The target is a DUF1127 domain-containing protein from Rhodobacterales.

Target sequence: MATVSSHVSAPAGIFAKLSAFFHSVSVALVAYMERRTRADQIAALQAKSDEELAKMGVNRDNIPAYVFRDLFYV

Starting antibody Fv, with heavy (HC) and light (LC) chains each numbered sequentially: VH: EVKLEESGGGLVQPGGSMKLSCVASGITFSDLLVSWVRQSPEKGLEWVAEIAHEEYGYATHYAASVKGRFTISRDDSKSSVYLQMNNLRPEDTGIYYCTTLIIGGELKDYWGQGTSLTVSS VL: DIVLTQSPASLAVSLGQRATISCRASESVVKQGLDLLNWFQQRPGQPPKLLIYAASNLASGVPARFSGSGSGTDFSLNIHPMEEDDTAMYFCQQTTKHPKTFGGGTKLEIK

A model of the two together, with the target as the first chain:
């Protein structure tokens, strides 16, 4: 159980802590939604036939890397 | 075959300017993110700048050491990326490579052979 | 910036033996559940060539005697068995944060 002590003389410190908390929650939510979107993209590509993937120029073995390609650029 | 070719390097005095070009062939250029990476004996490999393709909003990024002095740009109609380098310093000396990563049928990086830049009095 | 420290700076390995090169990052290179640490080989007079992406995945055409391992901040490149064509400089790179950064390199040669 975390106990938070606050005083009238520390309103700036409270604002900084609240701002940091909201930033942390926002970052975590964005990261979760991004991973979920990647998983949906992988599943959609995995469901395609080999012929459909070949038309896209994508090897089935490279589907995860293809979906995450923005993270691998040199 | 996929091929990248740099050009535009040479000898320049400190404070001068130079523009490098990178031409791509054998691939759909509009899908490429292209980076400039330089190499010197003193610093090794150093990522310099990148320019993304349309899907990523043509986003650009720069190393801190070149920000404000270097400008990367692209012309998809010419399958080319450019690096405008202003206010050059001796520490900008090196071999400049353009490079891209292609992920699809294979996962493979492509590099040009490099163009040499010397910044010296 | 994320600083990548490679060790050793130079390594000599007998043919057929194992070469191990280390890369340590000054902060985590994990993003979206991936360790964004790559390995490049540069033979004399050639541009770099990607060997390993995302810590442990082989790029196309790279022989299985190359392998990568590690997570978070500590990574290794292994070459087994060592062959003559493996004489080169080896660099790690992170793509987790801009600016993207390279390690200082490790020179690998036949003993």
């Amino acid at each position: 159980m975390a106990t938070v002590s606050s005083h009238v003389s520390a309103p700036a410190g409270i604002f900084a802590k609240l701002s940091a908390f909201f930033h942390s929650v926002s970052v975590a939510l964005v990261a979760y939604m991004e991973r979920r979107t990647r998983a949906d993209q992988i599943a959609a590509l995995q469901a395609k036939s080999d012929e459909e993937l070949a038309k896209m120029g994508v090897n089935r073995d490279n589907i995860p890397a293809y979906v995450f390609r923005d993270l691998f650029y040199v | 075959e996929v091929k990248l070719e740099e050009s535009g390097g040479g000898l320049v005095q400190p404070g001068g300017s130079m523009k490098l070009s990178c031409v791509a062939s054998g691939i759909t250029f509009s899908d490429l993110l292209v980076s400039w990476v330089r190499q010197s004996p003193e610093k090794g490999l150093e990522w310099v700048a990148e320019i993304a393709h349309e899907e990523y909003g043509y986003a650009t990024h720069y190393a801190a050491s070149v920000k404000g002095r270097f400008t990367i740009s692209r012309d998809d109609s010419k399958s080319s990326v450019y690096l405008q380098m202003n206010n050059l310093r001796p520490e900008d000396t090196g071999i400049y490579y353009c490079t891209t990563l292609i992920i699809g049928g294979e996962l493979k990086d492509y590099w040009g052979q490099g163009t040499s830049l010397t910044v010296s009095s | 910036d994320i600083v990548l420290t490679q060790s050793p700076a130079s390594l000599a390995v007998s043919l057929g033996q194992r070469a191990t090169i280390s890369c340590r990052a000054s902060e985590s290179v994990v993003k979206q559940g991936l360790d964004l640490l790559n390995w490049f080989q540069q033979r004399p007079g050639q541009p770099p060539k990607l060997l390993i992406y995302a810590a442990s995945n082989l790029a196309s055409g790279v022989p299985a005697r190359f392998s990568g391992s590690g997570s978070g901040t500590d990574f290794s490149l292994n070459i087994h068995p060592m062959e003559e064509d493996d004489t080169a400089m080896y660099f790690c790179q992170q793509t987790t944060k801009h600016p993207k950064t390279f390690g200082g390199g490790t020179k690998l040669e036949i003993k």

All structures and effects described here come from computer predictions, not measurements.

What happens when HC H53L, HC G104D and LC Q32S are made together?

Computed binding drops sharply, and the candidate cannot be placed reliably on the target. In the parent, the starting design, HC His53 hydrogen-bonds to target Tyr73, the HC Gly104 backbone to target Asn59 and Asn62, and LC Gln32 to target Glu34 and Arg38. Disturbing all three polar sites may be too much.

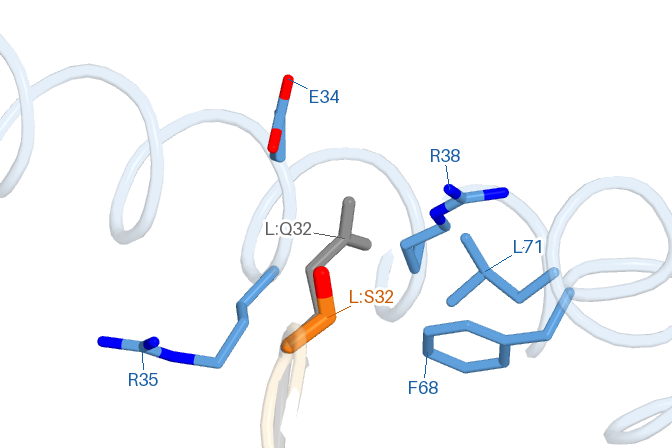
LC Q32S, overlaid on the parent's pose, is shown near target Glu34, Arg38 and Leu71, with the old side chain gray, the new orange and target residues blue. Only one of the repeated predictions is pictured each time, with dashes for its possible hydrogen bonds; the text goes by what most predictions agree on, which may be fewer bonds.

How do HC E50D, I103N and G104P fare?

The predicted loss is large, with no dependable pose. HC Glu50 only grazes target Val74, but HC Ile103 lies against target Ala65, Tyr66 and Arg69. Asparagine offers less hydrophobic surface there, and proline at HC 104 lacks the backbone NH that glycine can donate.

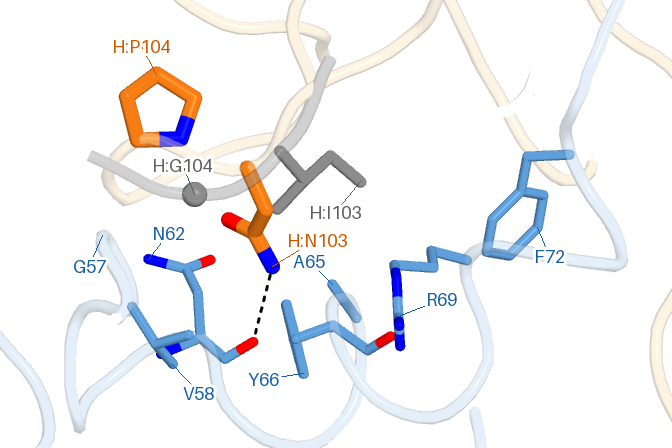
HC I103N and G104P are shown with target Asn62, Ala65, Tyr66 and Arg69.

What about HC L101I with LC L34K and T95S?

This candidate comes out behind in the prediction. HC 101 shifts from target Phe72 toward Val74, LC 34 leaves target Phe68 for Leu71, and LC 95 loses its hydrogen bond to the Leu71 backbone. The bond from HC Ser35 to target Val74 also disappears, suggesting a less secure hold on the target's tail.

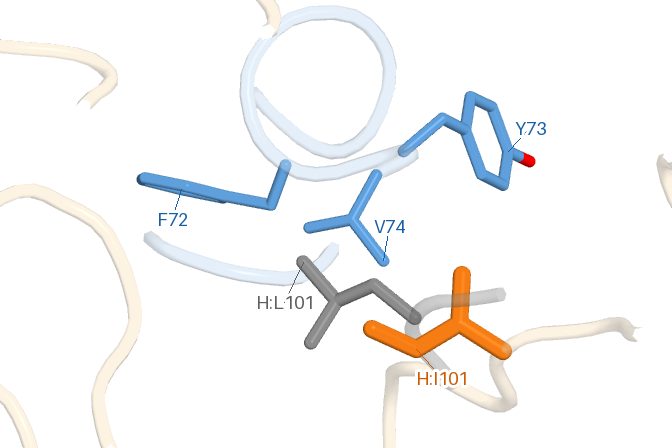
HC L101I is shown with target Phe72, Tyr73 and Val74.

What follows from HC L33Q with LC Q32E and L34I?

Computed binding goes up, and this candidate becomes the parent. In CDR-L1, LC Glu32 replaces hydrogen bonds to target Glu34 and Arg38 with a salt bridge to Arg38, and adds packing against Phe68. LC Ile34 still meets target Phe68 and Phe72, and HC Gln33 still meets Tyr73. The charge pairing is a plausible contributor, though no mutation is tested alone.

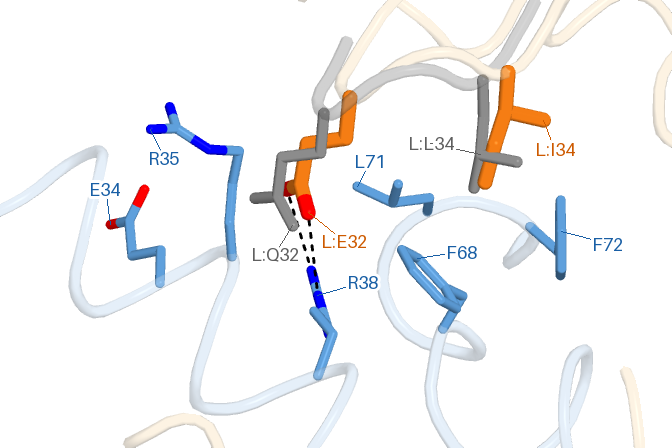
LC Q32E and L34I are shown with target Arg38, Phe68, Leu71 and Phe72.

What is the effect of HC T99K with LC E32A and I34T?

The set is expected to reduce affinity. LC Ala32 gives up the salt bridge, and both smaller LC side chains lose target Phe68, leaving that hydrophobic patch less covered. HC Lys99 trades packing against target Val74 for a hydrogen bond to its backbone, while HC Ser35 loses its own.

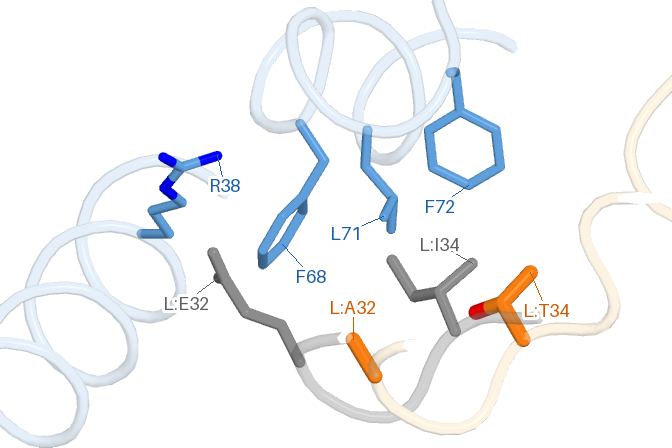
LC E32A and I34T are shown with target Arg38, Phe68, Leu71 and Phe72.

Where do HC G105S and LC E32F leave the design?

Predicted binding is essentially unchanged, so the parent stays. HC Ser105 keeps the backbone bond to target Gly57 and bonds to Asn59 instead of Asn62. LC Phe32 cannot form the salt bridge but rests against target Glu34, Arg35, Phe68 and Leu71, so broader packing may compensate.

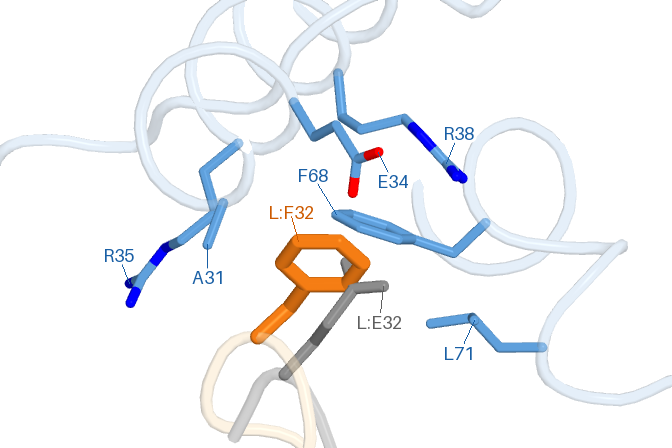
LC E32F is shown with target Glu34, Arg35, Arg38, Phe68 and Leu71.

How does the design respond to HC I103L, HC G105F and LC E32P?

It falls far behind in the prediction, and its pose is uncertain. Proline removes the charge at LC 32 and constrains the loop. Meanwhile CDR-H3 is reshaped where HC Ile103 meets the target's helix and HC Gly105 bonds to target Gly57. Any of these could be responsible.

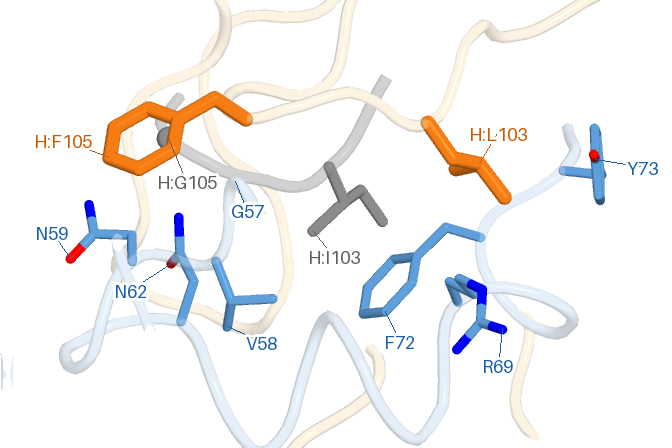
HC I103L and G105F are shown with target Gly57, Asn59, Asn62, Arg69 and Phe72.

What do HC L101N, I103Y and L107R, all in CDR-H3, do?

Computed binding holds about level, and the mutations are not kept. HC Asn101 loses target Phe72 but hydrogen-bonds to the Val74 backbone, and HC Tyr103 exchanges target Tyr66 for Tyr73. HC Arg107 bonds to target Asn62, which leucine only brushed. New polar contacts may offset the lost packing.

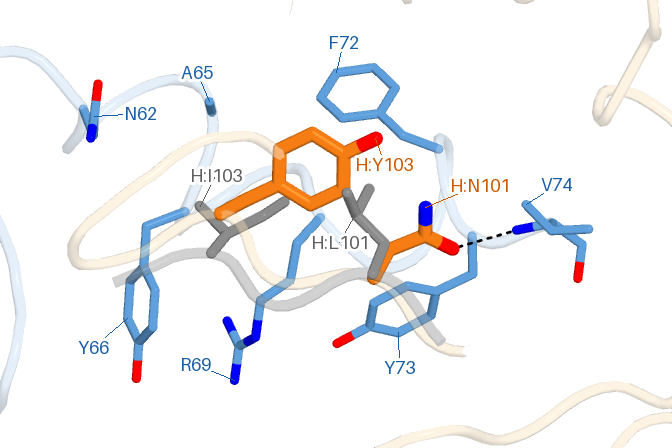
HC I103Y and L101N are shown with target Tyr66, Phe72, Tyr73 and Val74.

What comes of HC G104D with LC E32K and L36P?

They are predicted to impair binding severely, and no reliable complex emerges. Lysine at LC 32 would bring a positive charge near target Arg38, and proline replaces the LC leucine that covers target Leu71 and Phe72. Aspartate may also hinder the backbone bonding at HC 104.

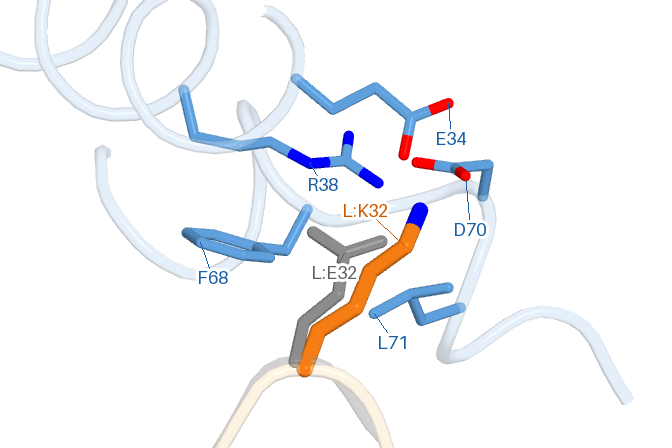
LC E32K is overlaid on the parent's pose, near target Glu34, Arg38 and Leu71.

How does the pair HC Q33I and L101S perform?

Computed binding falls steeply, with no trustworthy placement. Both parent residues lie against target Tyr73, and HC Leu101 also meets Phe72. Serine may be too small to fill that space, although the isoleucine could contribute too.

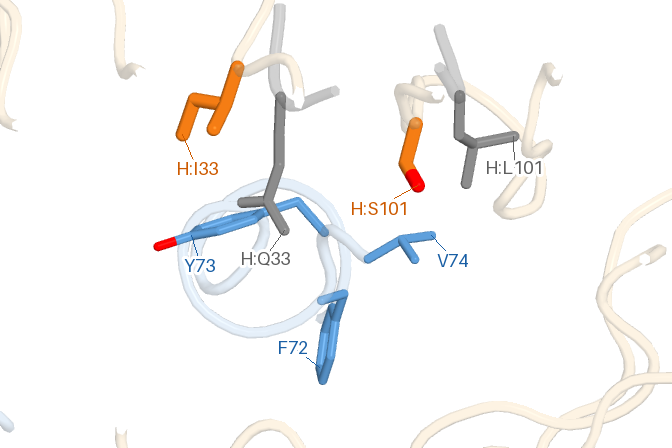
HC L101S and Q33I are shown with target Phe72, Tyr73 and Val74.

And HC G104L with LC E32W?

The result is a predicted loss. HC Leu104 keeps the backbone bond to target Asn59 and reaches Tyr66, but loses the bond to Asn62. LC Trp32 packs broadly in place of the salt bridge, while LC Ile34 loses target Phe68. The added bulk apparently does not repay what it displaces.

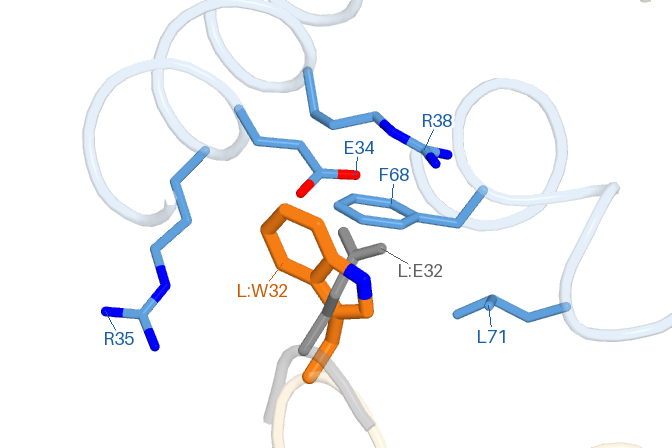
LC E32W is shown with target Glu34, Arg35, Arg38, Phe68 and Leu71.

What results from HC H53F, E106H and D109N?

Affinity is expected to fall considerably. In CDR-H2, HC Phe53 still lies against target Tyr73 but cannot hydrogen-bond to it as histidine does, and HC Tyr56 loses touch with that ring. The two replaced acidic residues had little or no target contact, so any effect of theirs may be indirect.

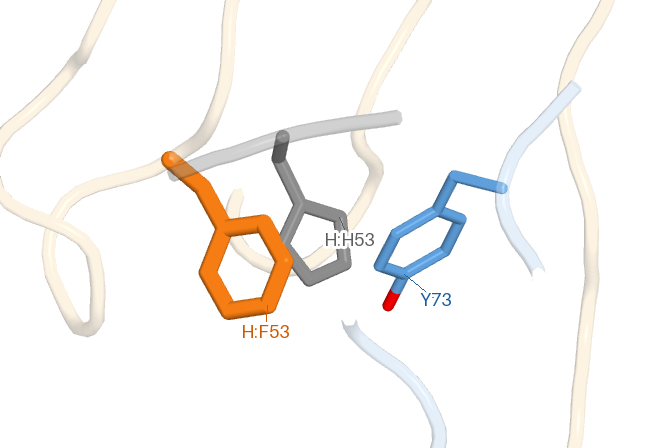
HC H53F is shown beside target Tyr73.

How do HC Y56R, HC I103F and LC A54M work out?

The candidate comes out well behind in the prediction. HC Phe103 adds contact with target Tyr73, and LC Met54 still meets target Phe72. However, HC 56 keeps only target Asp70, HC His53 loses Tyr73 entirely, and HC Gly104 loses its bond to target Asn59. Larger side chains may be pushing their neighbors out of position.

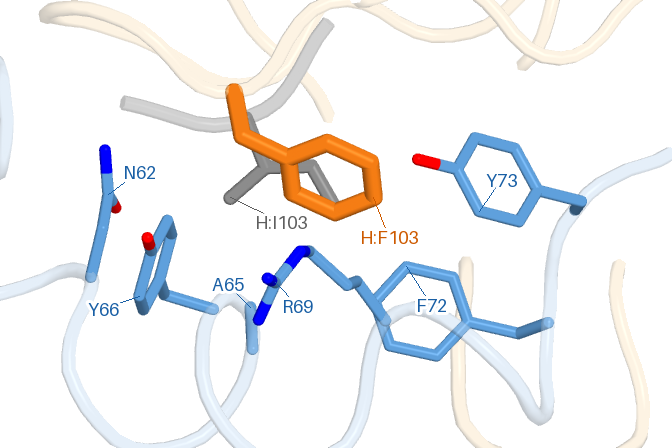
HC I103F is shown with target Ala65, Tyr66, Arg69, Phe72 and Tyr73.

What if HC D31S and S35Y are combined with LC K31L?

A large loss is predicted, and the binding arrangement is unresolved. In the parent, HC Asp31 only skims target Tyr73 and LC Lys31 rests on target Leu71. HC Ser35 hydrogen-bonds to the target Val74 backbone, where a tyrosine probably lacks room.

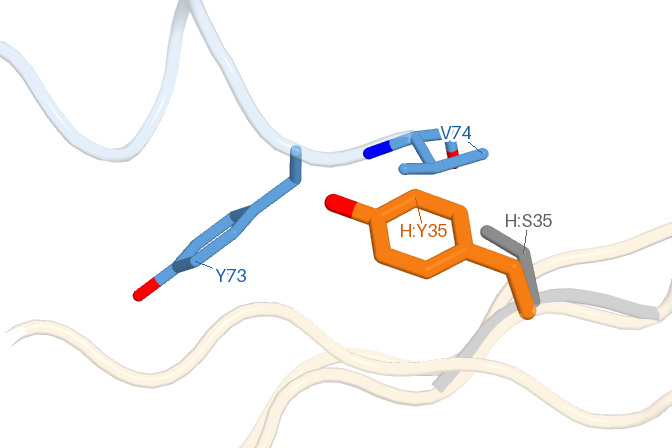
HC S35Y is overlaid on the parent's pose, beside target Tyr73 and Val74.

What changes with HC Y56Q and G105R?

The pair is predicted to improve binding, and both mutations pass into the new parent. HC Arg105 keeps glycine's backbone bonds to target Gly57 and Asn62, packs against Gly57, and adds bonds to Asn59 and the Ala54 backbone. HC Gln56 gives up tyrosine's packing against target Asp70 and Tyr73. Arginine's reach along the target loop seems the likelier source of the gain, though it is not tested separately.

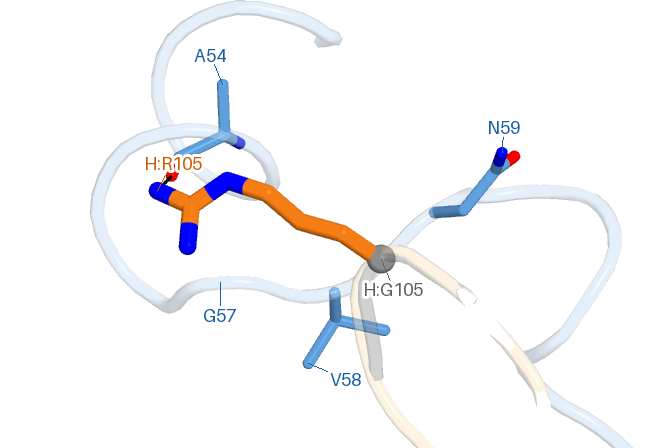
HC G105R is shown with target Ala54, Gly57, Val58 and Asn59.

What do HC S35Q and E55W bring?

Computed binding goes down markedly. HC Gln35 touches target Val74 but lacks serine's bond to its backbone. HC Trp55 hardly reaches target Arg69, with which glutamate formed a salt bridge. Nonspecific contact seems a poor substitute for these polar interactions.

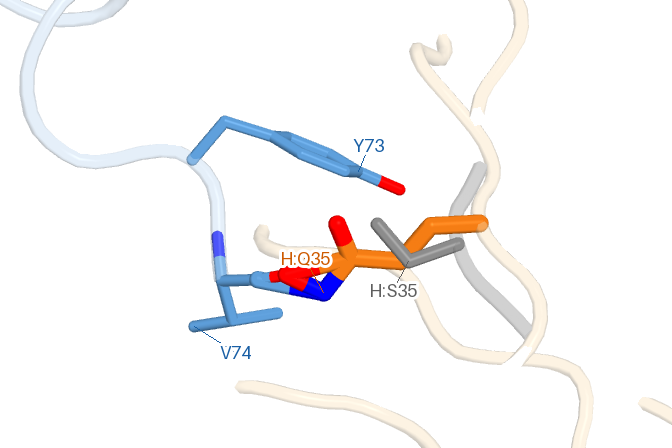
HC S35Q is shown with target Tyr73 and Val74.

How do HC L107N and LC I34Y compare with the parent?

They bring a large predicted loss. HC Asn107 gains a hydrogen bond to target Asn62, and LC Tyr34 retains target Phe68 and Phe72, so their own contacts do not explain it. Nearby, HC Ile103, Gly104 and Arg105 lose interactions with target Tyr66, Asn59 and Asn62 respectively, suggesting that CDR-H3 sits less well.

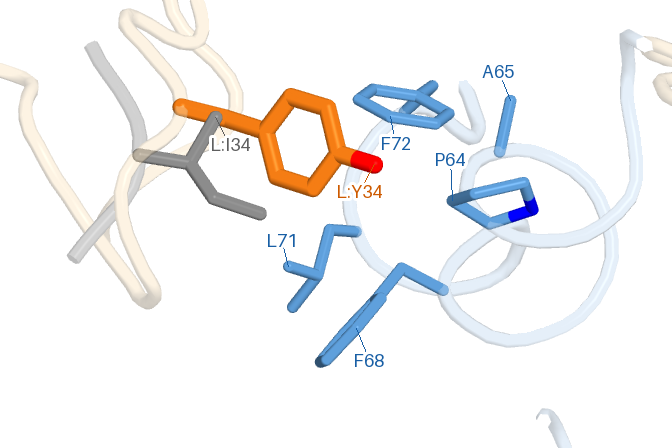
LC I34Y is shown with target Ala65, Phe68, Leu71 and Phe72.

Which design is best overall?

It carries HC L33Q, Y56Q and G105R with LC Q32E and L34I. It comes out far ahead of the start in the prediction, with moderate confidence in the modelled interface.

Final sequence: VH: EVKLEESGGGLVQPGGSMKLSCVASGITFSDLQVSWVRQSPEKGLEWVAEIAHEEQGYATHYAASVKGRFTISRDDSKSSVYLQMNNLRPEDTGIYYCTTLIIGRELKDYWGQGTSLTVSS VL: DIVLTQSPASLAVSLGQRATISCRASESVVKEGIDLLNWFQQRPGQPPKLLIYAASNLASGVPARFSGSGSGTDFSLNIHPMEEDDTAMYFCQQTTKHPKTFGGGTKLEIK

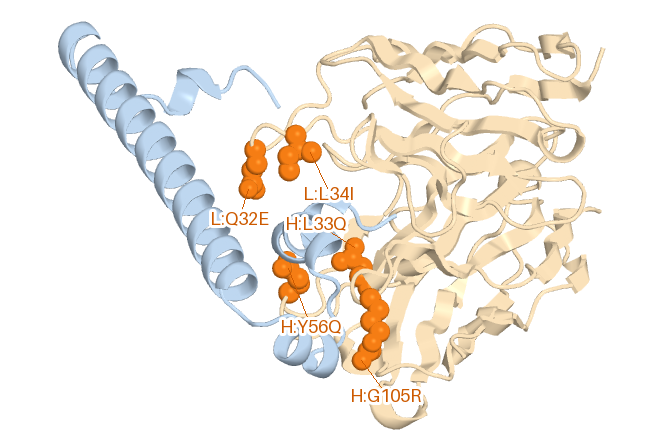
The final complex is shown with the target pale blue, the binder pale orange and the mutated side chains as orange spheres.

What does this target want from a binder?

The predictions favor hydrophobic cover for target Phe68, Leu71 and Phe72, supplied by LC Ile34, LC Leu36 and HC Leu101, with HC Ile103 along the helix. Around the target's tail they favor well-placed hydrogen bonds: HC His53 to Tyr73, a small HC Ser35 to Val74, and LC Thr95 and Lys100 to the backbone. Glutamates at LC 32 and HC 55 complement target Arg38 and Arg69, although phenylalanine at LC 32 appears tolerable. The target surface from Ala54 to Asn62 suits backbone bonding from glycine at HC 104, next to a long hydrogen-bond donor such as arginine at HC 105.

The predictions disfavor candidates with prolines at contact positions, replacements for HC Gly104 or His53, larger residues at HC 35, or lysine facing target Arg38. Because mutations always come in groups, these preferences remain inferences.